# An antibody Fv against ApaG, side chain by side chain

Our target is the protein ApaG from Bdellovibrio bacteriovorus. The site we are looking at spans several strands, neighbouring loops and a little helix.

Here is the target: MQKTSIPDFQITAKVVYVPSESRPDEGYHFFAYKITITNTGSTPAQLMSRHWVITDALGKKEEVRGPGVVGLQPKIQPGQTFEYDSACPLTTSTGSMVGRYFFVGESGESFSVEVPEFYLIAPLALH

And here is our starting Fv: VH: QVQLVQSGAEVKKPGASVKVSCKASGYTNISPLSHWVRQAPGQGLEWMGYIITLSGTTKYNEKFKGKATMTSDTSASTAYMELSSLRSDDTAVYYCARPKSQSDVFLYWGQGTTVTVSS VL: DIVMTQSPSTLSASVGDRVTITCKASQSIDIYLAWYQQKPGKAPKLLISDASSLQSGVPSRFSGSGSGTEFTLTISSLQPDDFATYFCQQYLVQPWTFGQGTKLEIK

A model of the two together, with the target as the first chain:
């Protein structure tokens, strides 16, 4: 595999606003999220690093890069799912995250998988 | 204006236990991972592990498995670390530390809790 | 475990001097290295992340460089406030590990 062949990963994000961890009057909106990463391809790959672009409701962007996820660099076998929980505080009641995971395949080849943009929306902001 | 405030110094006898607390306030852009770092007198720093405060998920440095137990109370914004079966070489300053949101490096530190174990 | 080895263990210098502290990793950590400053009785203070990225509010006389296994912290013109102990830390491979520290003393 696989820069020109398809490393095939499916990534989903579930987001929850956490009122008990949030202080809206002080500009602190706490969003918990769960990422699910499934290797739907035929070869194993190790998640090495991440890149996030976080956008708030005013269009202000923050970029974050770092090794692994939650201190782990999982090797994900074909058919295997890896999940983790994390959180994203915002200074606005809405925003979004978009990102990319960087993998190394079993032959040493590097590739990346996009995390589609997902939205961080506090319930009151929907009104 | 993030603050991590730890519980006060403790003096214990060998074989006892101690529970150190770390309360977070001023919640702007702080990581959900609450880490613990130890520093023996005149020595360097050792990473002990972390707890994800919302879920209670823990990761321990293998060196401290069985010695340290990390818990959290989300409603009190407080992380805890309990040290069991204390020995004299557990004498150290224990820090809680937290990255900025999404970061991996320790931007925020508590003031430290000195635990002294002596007969 | 990745062993982080700092040199020197103690460094004597005068205000105005240029000083360099070295940190070696026992295996490649790419750029995932931080530098901390610690004064007696105080918690460590983050200076640099990702080998060379200066933390906001840290004076520009501090700089970091390196990748792979060898890293340096440089203070271009030492100030009285800079006499402290400095630690490197890798955060690529758990367990995360610190160097043993370098004590920077006034000459």
């Amino acid at each position: 595999m696989q820069k020109t062949s398809i490393p095939d990963f499916q990534i989903t994000a579930k987001v929850v606003y956490v009122p008990s961890e949030s202080r809206p009057d002080e500009g602190y909106h706490f969003f918990a999220y769960k990422i699910t990463i499934t290797n739907t391809g035929s070869t194993p790959a190790q998640l090495m690093s991440r890149h996030w672009v976080i956008t708030d409701a005013l269009g202000k962007k923050e970029e974050v890069r770092g090794p692994g996820v939650v201190g782990l660099q999982p090797k994900i076998q074909p058919g295997q799912t890896f999940e983790y929980d994390s959180a994203c505080p915002l200074t606005t009641s809405t925003g979004s995250m978009v990102g990319r995971y960087f993998f190394v395949g079993e032959s040493g080849e590097s590739f990346s998988v996009e995390v589609p943009e997902f939205y961080l929306i506090a319930p009151l902001a929907l009104h | 204006q993030v603050q991590l405030v730890q519980s006060g110094a403790e003096v214990k006898k060998p074989g006892a236990s101690v529970k150190v607390s770390c309360k977070a306030s001023g919640y702007t852009n702080i990581s959900p991972l609450s880490h613990w770092v130890r520093q023996a007198p005149g020595q360097g720093l050792e990473w002990m592990g972390y707890i994800i405060t919302l879920s209670g998920t823990t990761k321990y440095n293998e060196k401290f498995k069985g010695k340290a137990t990390m818990t959290s109370d989300t409603s009190a914004s407080t992380a805890y670390m309990e040290l069991s079966s204390l020995r004299s070489d557990d004498t150290a300053v224990y820090y809680c530390a937290r990255p900025k949101s999404q970061s991996d490096v320790f931007l925020y530190w508590g003031q430290g809790t000195t635990v002294t174990v002596s007969s | 475990d990745i062993v982080m080895t700092q040199s020197p263990s103690t460094l004597s210098a005068s205000v105005g001097d240029r000083v360099t502290i070295t940190c070696k990793a026992s295996q490649s950590i790419d750029i995932y290295l931080a530098w901390y400053q610690q004064k007696p009785g105080k918690a460590p203070k983050l200076l640099i992340s990702d080998a060379s990225s200066l933390q906001s509010g840290v004076p520009s006389r501090f700089s970091g460089s390196g990748s792979g296994t060898e890293f340096t912290l440089t203070i271009s013109s030492l100030q009285p406030d800079d006499f402290a102990t400095y630690f490197c830390q890798q955060y690529l491979v758990q367990p995360w590990t610190f160097g043993q520290g370098t004590k920077l003393e006034i000459k």

Binder residues carry HC or LC, for heavy or light chain, and are numbered sequentially along each chain. Residues without that label belong to ApaG. Every structure and every effect on binding here is computed, with nothing measured.

At the start, CDR-H3 makes salt bridges from HC Lys100 to target Glu62 and from HC Asp104 to target Arg50, while the light chain rests against Gly66, Pro67 and Gly71. Each candidate is built from, and compared with, the best so far, which we call the working design.

## The heavy-chain loops near target Pro89

We begin with HC N29V, S101I and Q102L together. The model suggests that they leave affinity lower than before, so we keep the starting design. HC Val29 and HC Ile101 both lie against Pro89, and HC Leu102 settles among Tyr33, Trp52, Ile54, Val64 and Met97. But leucine cannot make the hydrogen bonds that HC Gln102 offers Tyr33 and the Ala87 backbone. That loss may outweigh the added packing, though we cannot single out one substitution.

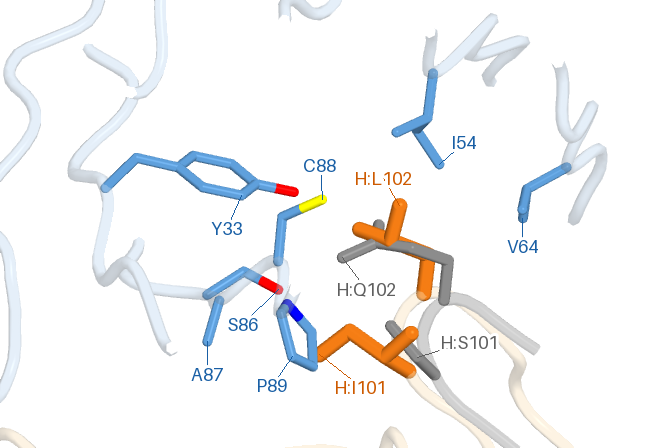
HC Q102L and S101I, with old side chains gray, new ones orange, and target residues including Tyr33, Val64 and Pro89 blue. Only one of the repeated predictions is pictured each time, with dashes for its possible hydrogen bonds; some don't hold up in repeat predictions, and the text doesn't count them.

Next is HC T28M, and there is reason to expect that it makes binding neither stronger nor weaker. Threonine only grazes Tyr28, and the longer methionine finds no firm resting place either. We leave it aside.

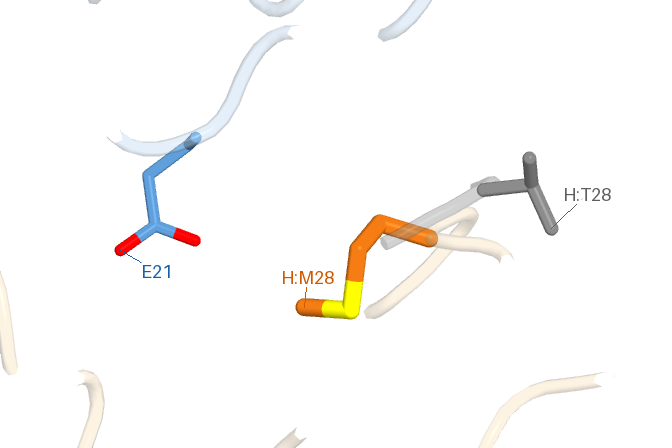
HC T28M near target Glu21, with the old binder laid onto the new pose.

## The target's Gly71 loop and nearby strands

Now we assess LC W96Y, and its predicted binding is stronger than that of the working design, so we adopt it. Tryptophan lies against Gly71, whereas the smaller tyrosine hardly reaches it. Elsewhere, HC Pro32 gains contact with Phe30, and LC Gln94 loses its hydrogen bond to the Gly71 backbone. These contacts do not readily explain the gain.

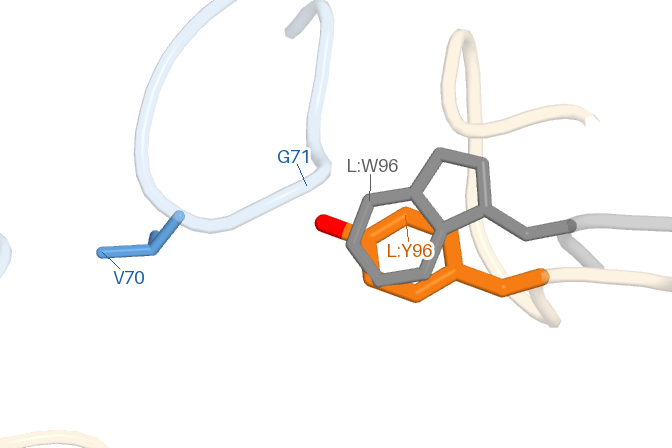
LC W96Y beside target Val70 and Gly71.

The candidate with HC L33Y, HC S103E and LC Q94V, modelled with the target, is seemingly a stronger binder, and all three go forward. HC Leu33 has no steady contact, but tyrosine reaches Val70 and hydrogen-bonds to the Asp85 backbone. LC Val94 stays against Gly71, and a main-chain bond to it replaces glutamine's bond to the Val70 backbone. HC Glu103, like serine, only brushes Arg50. The tyrosine, with both a ring and a hydroxyl to offer, is a plausible contributor, but its share is not isolated.

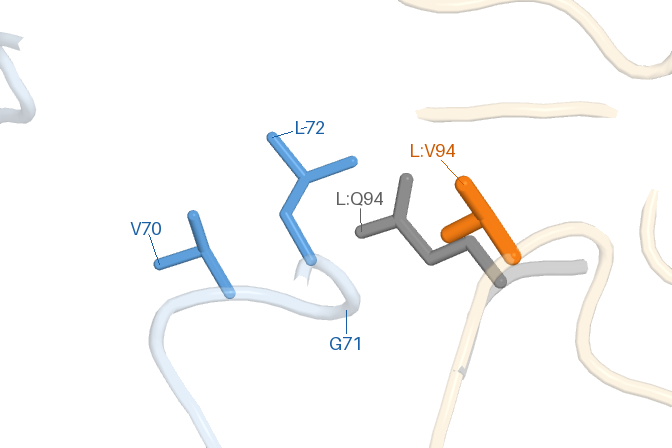
LC Q94V alongside target Val70, Gly71 and Leu72.

With HC S101A in place, the binder is predicted to slightly outperform the working design, and we keep it. Alanine gives up serine's hydrogen bond to the Ala87 backbone but stays against Pro89, while neighbouring HC Gln102 gains contact with Ile54. A small nonpolar group may suit the proline ring a little better.

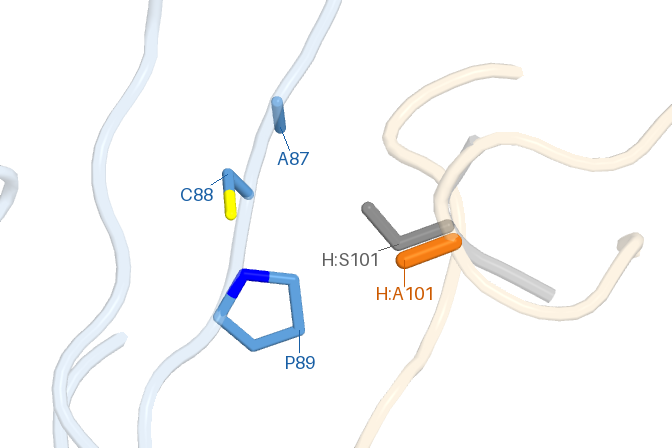
HC S101A next to target Ala87, Cys88 and Pro89.

## Target Arg50 and Asp85

For HC D104S, the model suggests lower affinity than before, so aspartate stays. Its carboxylate forms a salt bridge with Arg50, which the short, neutral serine scarcely reaches. The likely cost is leaving that arginine without a good polar partner at this position.

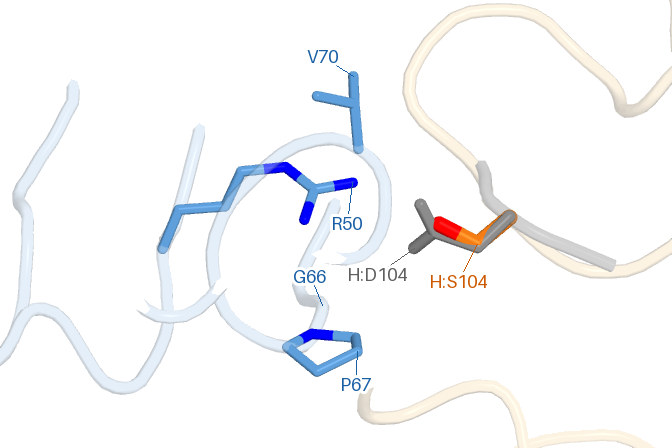
HC D104S with target Arg50, Pro67 and Val70.

Turning to HC I52N, we have reason to expect stronger binding, and it joins the working design. Isoleucine merely skims Asp85, whereas asparagine hydrogen-bonds to its backbone. HC Tyr50 also picks up packing and a hydrogen bond at Val70, although HC Gln102 loses its bond to Tyr33. An amide seems better suited than a hydrocarbon to this accessible piece of main chain.

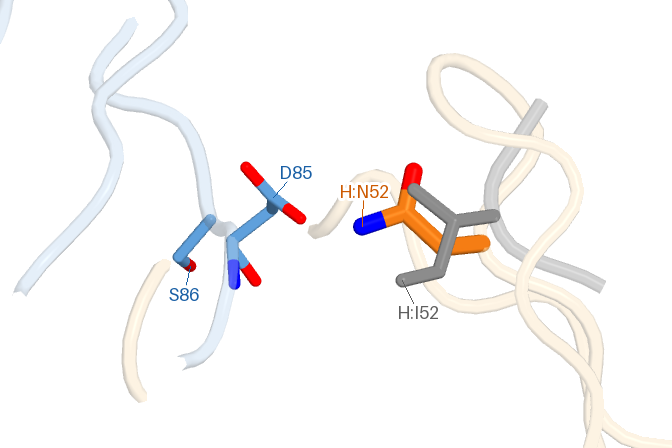
HC I52N beside target Asp85 and Ser86.

Our next candidate is HC D104Y, and its computed binding is on par with the working design, so we retain aspartate. Tyrosine trades the salt bridge for hydrogen bonds to Arg50 and the Val70 backbone, and lies against Arg50, Pro67, Val69 and Val70. Unlike serine, it still engages the arginine, which with the added packing may make up for the missing charge.

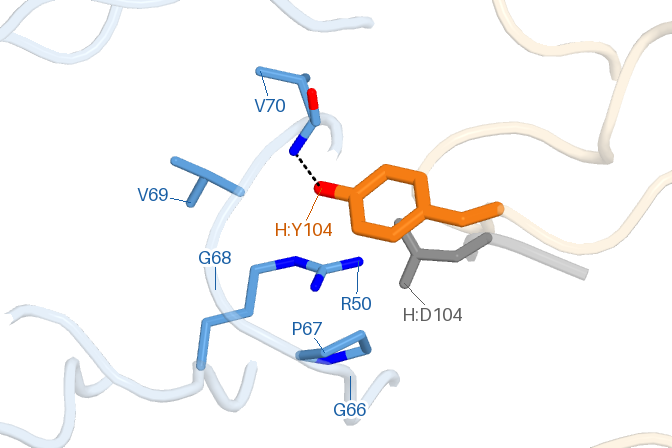
HC D104Y among target Arg50, Pro67, Val69 and Val70.

## The target's Tyr28 and Gln73 loops

Modelled in the complex, the combination of HC Y27L, LC Y91F and LC V93N seems no different as a binder, and we pass over it. HC Leu27 keeps the contact with Tyr28 and adds Arg23 and Glu26, while LC Asn93 loosens valine's contact with Gln73. LC Phe91 sits on Pro67 as tyrosine does, suggesting that the ring is enough for that contact. Small gains and losses could be cancelling here.

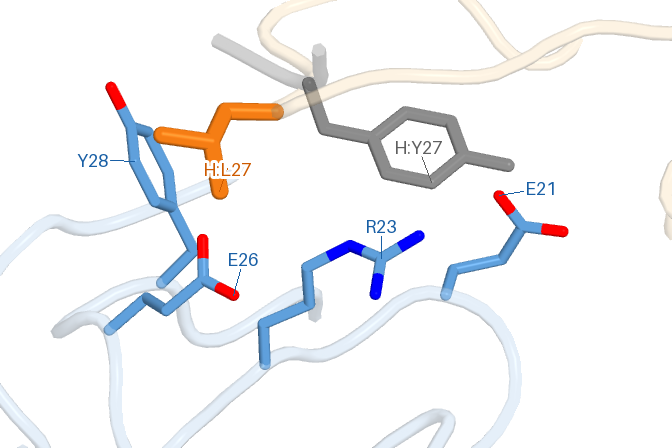
HC Y27L with target Glu21, Arg23, Glu26 and Tyr28.

With HC K100R, LC L92I and LC V93I in place, the binder is predicted to match the working design, which stays unchanged. Arginine preserves lysine's positive charge and its salt bridge to Glu62. LC Ile92 meets Gln73 as leucine does, while LC Ile93 touches it more lightly than valine. These are conservative exchanges, which fits the result.

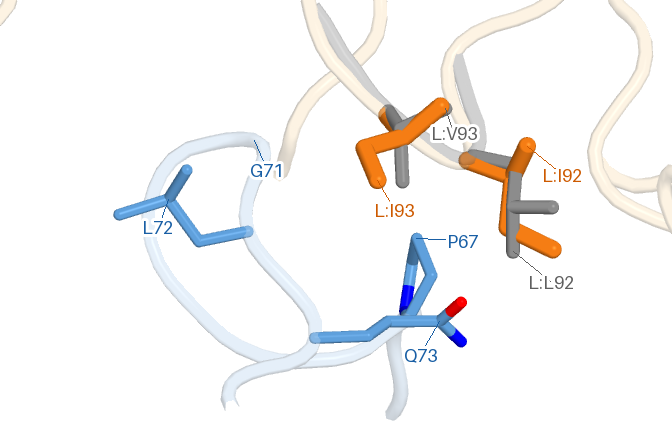
LC L92I and V93I near target Pro67, Gly71, Leu72 and Gln73.

What about HC T28W? The model suggests that it leaves affinity where it was. Threonine's main-chain hydrogen bond to Tyr28 gives way to tryptophan's packing against Tyr28 and Thr91. It appears to be an even trade, and threonine stays.

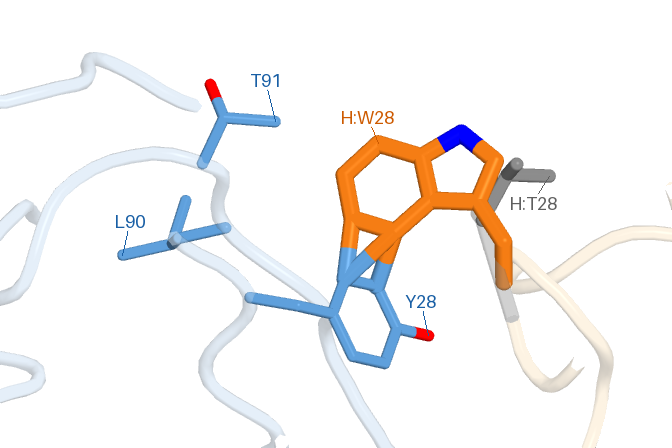
HC T28W beside target Tyr28, Leu90 and Thr91.

From HC N29S, HC E103Q and LC L92I together, we expect binding that is neither stronger nor weaker, and none goes forward. Both heavy-chain positions only brush the target before and after, so they probably have little to gain or lose. LC Ile92 again maintains the contact with Gln73.

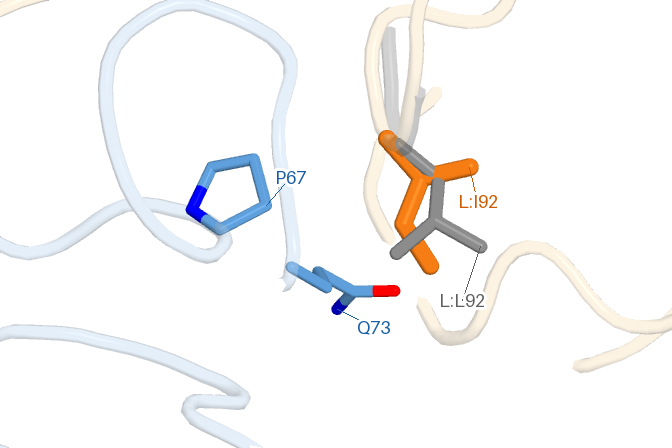
LC L92I with target Pro67 and Gln73.

Here we assess HC K59L, whose predicted binding is level with the working design. Leucine rests against Leu72, which lysine hardly meets, and LC Tyr96 gains a hydrogen bond to the Gly71 backbone. Pairing leucines is chemically reasonable, but it brings no evident benefit, so we keep lysine.

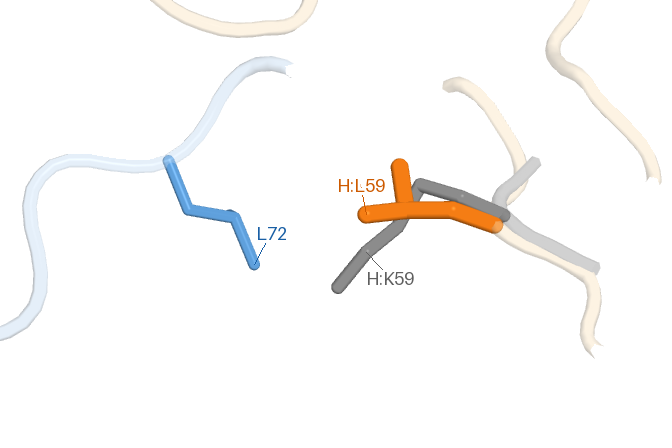
HC K59L next to target Leu72.

The HC Y27H candidate, modelled with ApaG, appears to bind much as before and is not adopted. Histidine keeps tyrosine's packing against Tyr28, adds a main-chain bond to it, and hydrogen-bonds to Glu21 and Arg23. Such bonds must compete with water, which may be why they add so little.

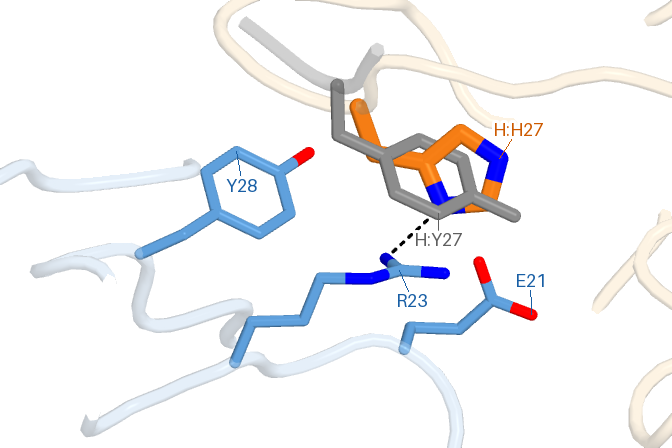
HC Y27H among target Glu21, Arg23 and Tyr28.

## The binder's CDR3 loops and CDR-H1

With HC E103Y in place, the binder matches the working design in predicted affinity. Glutamate only skims Arg50 and Val64, whereas tyrosine lies against Val64 and hydrogen-bonds to Glu62 and the Glu63 backbone. The richer contacts leave the flat result unexplained, and glutamate remains.

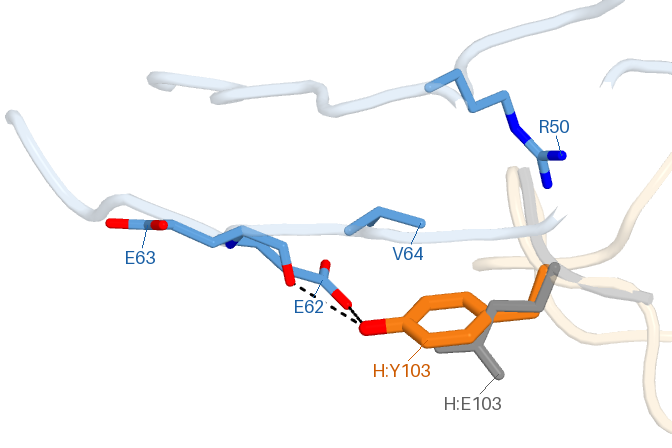
HC E103Y with target Arg50, Glu62, Glu63 and Val64.

The model suggests that LC V93T leaves affinity unchanged, so we stay with valine. Threonine is similar in shape but carries a hydroxyl, and it exchanges packing against Gln73 for a hydrogen bond to the Gly71 backbone. Either way of meeting this loop seems acceptable.

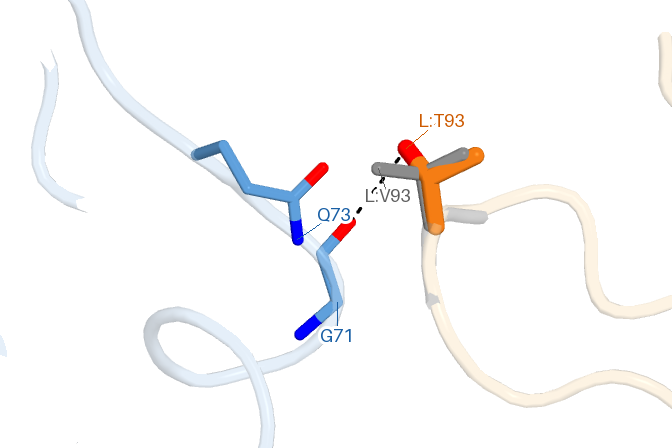
LC V93T beside target Gly71 and Gln73.

There is reason to expect that HC D104N neither strengthens nor weakens binding, and we keep aspartate. Asparagine replaces the salt bridge with a hydrogen bond to Arg50 and also leans on Pro67. Taken with serine and tyrosine, this suggests that engaging the arginine matters more than carrying a negative charge.

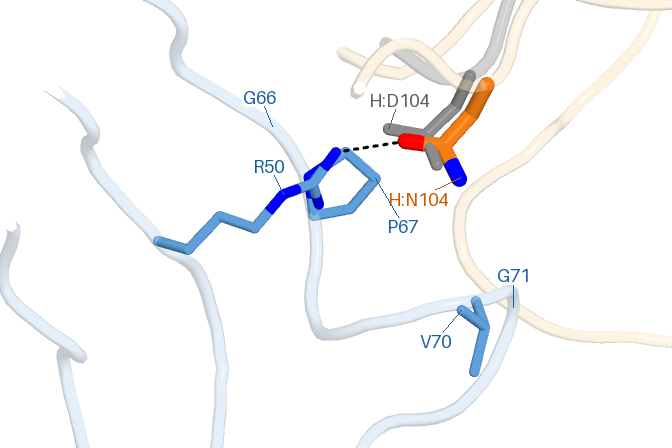
HC D104N with target Arg50, Pro67 and Val70.

We then assess HC Y27Q, and its computed binding is on par with the working design, so tyrosine stays. Glutamine still lies against Tyr28, adding a hydrogen bond to Glu21 and a main-chain bond to Arg23, while HC Thr28 loses its bond to Tyr28. Every side chain tried here keeps the Tyr28 packing, which may explain the position's tolerance.

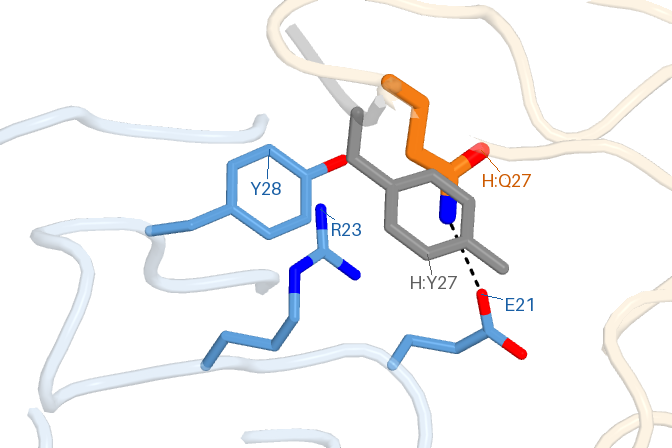
HC Y27Q near target Glu21, Arg23 and Tyr28.

## The interface as a whole

The best design in the series carries HC L33Y, I52N, S101A and S103E, with LC Q94V and W96Y. It is predicted to bind far better than the start, and its interface is modelled with confidence.

Here is its sequence: VH: QVQLVQSGAEVKKPGASVKVSCKASGYTNISPYSHWVRQAPGQGLEWMGYINTLSGTTKYNEKFKGKATMTSDTSASTAYMELSSLRSDDTAVYYCARPKAQEDVFLYWGQGTTVTVSS VL: DIVMTQSPSTLSASVGDRVTITCKASQSIDIYLAWYQQKPGKAPKLLISDASSLQSGVPSRFSGSGSGTEFTLTISSLQPDDFATYFCQQYLVVPYTFGQGTKLEIK

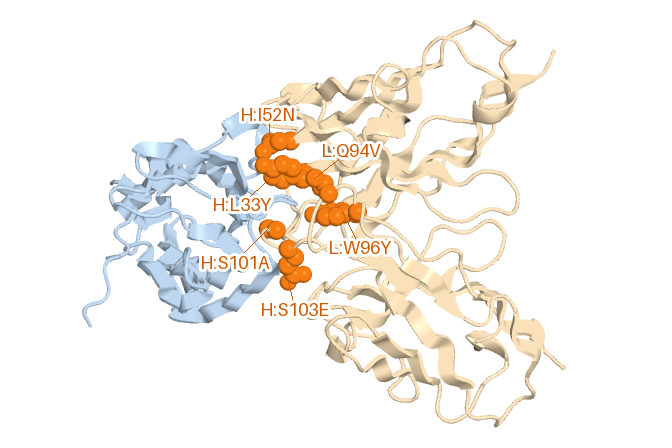
The final complex, with ApaG pale blue, the binder pale orange and side chains that differ from the start as orange spheres.

So what does ApaG want from a binder? In CDR-H3, the predictions favor a side chain at HC 104 that can bond to target Arg50: aspartate, asparagine or tyrosine. They accept lysine or arginine at HC 100, opposite Glu62, and slightly prefer alanine to serine at HC 101, against Pro89. The favored design also keeps HC Gln102, which combines packing with a bond to the Ala87 backbone.

Around that loop, they favor hydrogen bonds to the target's main chain, with HC Asn52 and HC Tyr33 at Asp85 and HC Tyr50 at Val70, though only the asparagine is tested alone. The light chain supplies aromatic rings at LC 32 and 91 against Pro67, and LC Val94 at Gly71, where tyrosine is preferred to tryptophan at LC 96.

The predictions argue against serine at HC 104, and against making HC 29, 101 and 102 branched and hydrophobic all at once. They also give us little reason to chase extra contacts at HC 27, 28, 59 or 103, where a side chain can touch more of the target with no gain in expected affinity.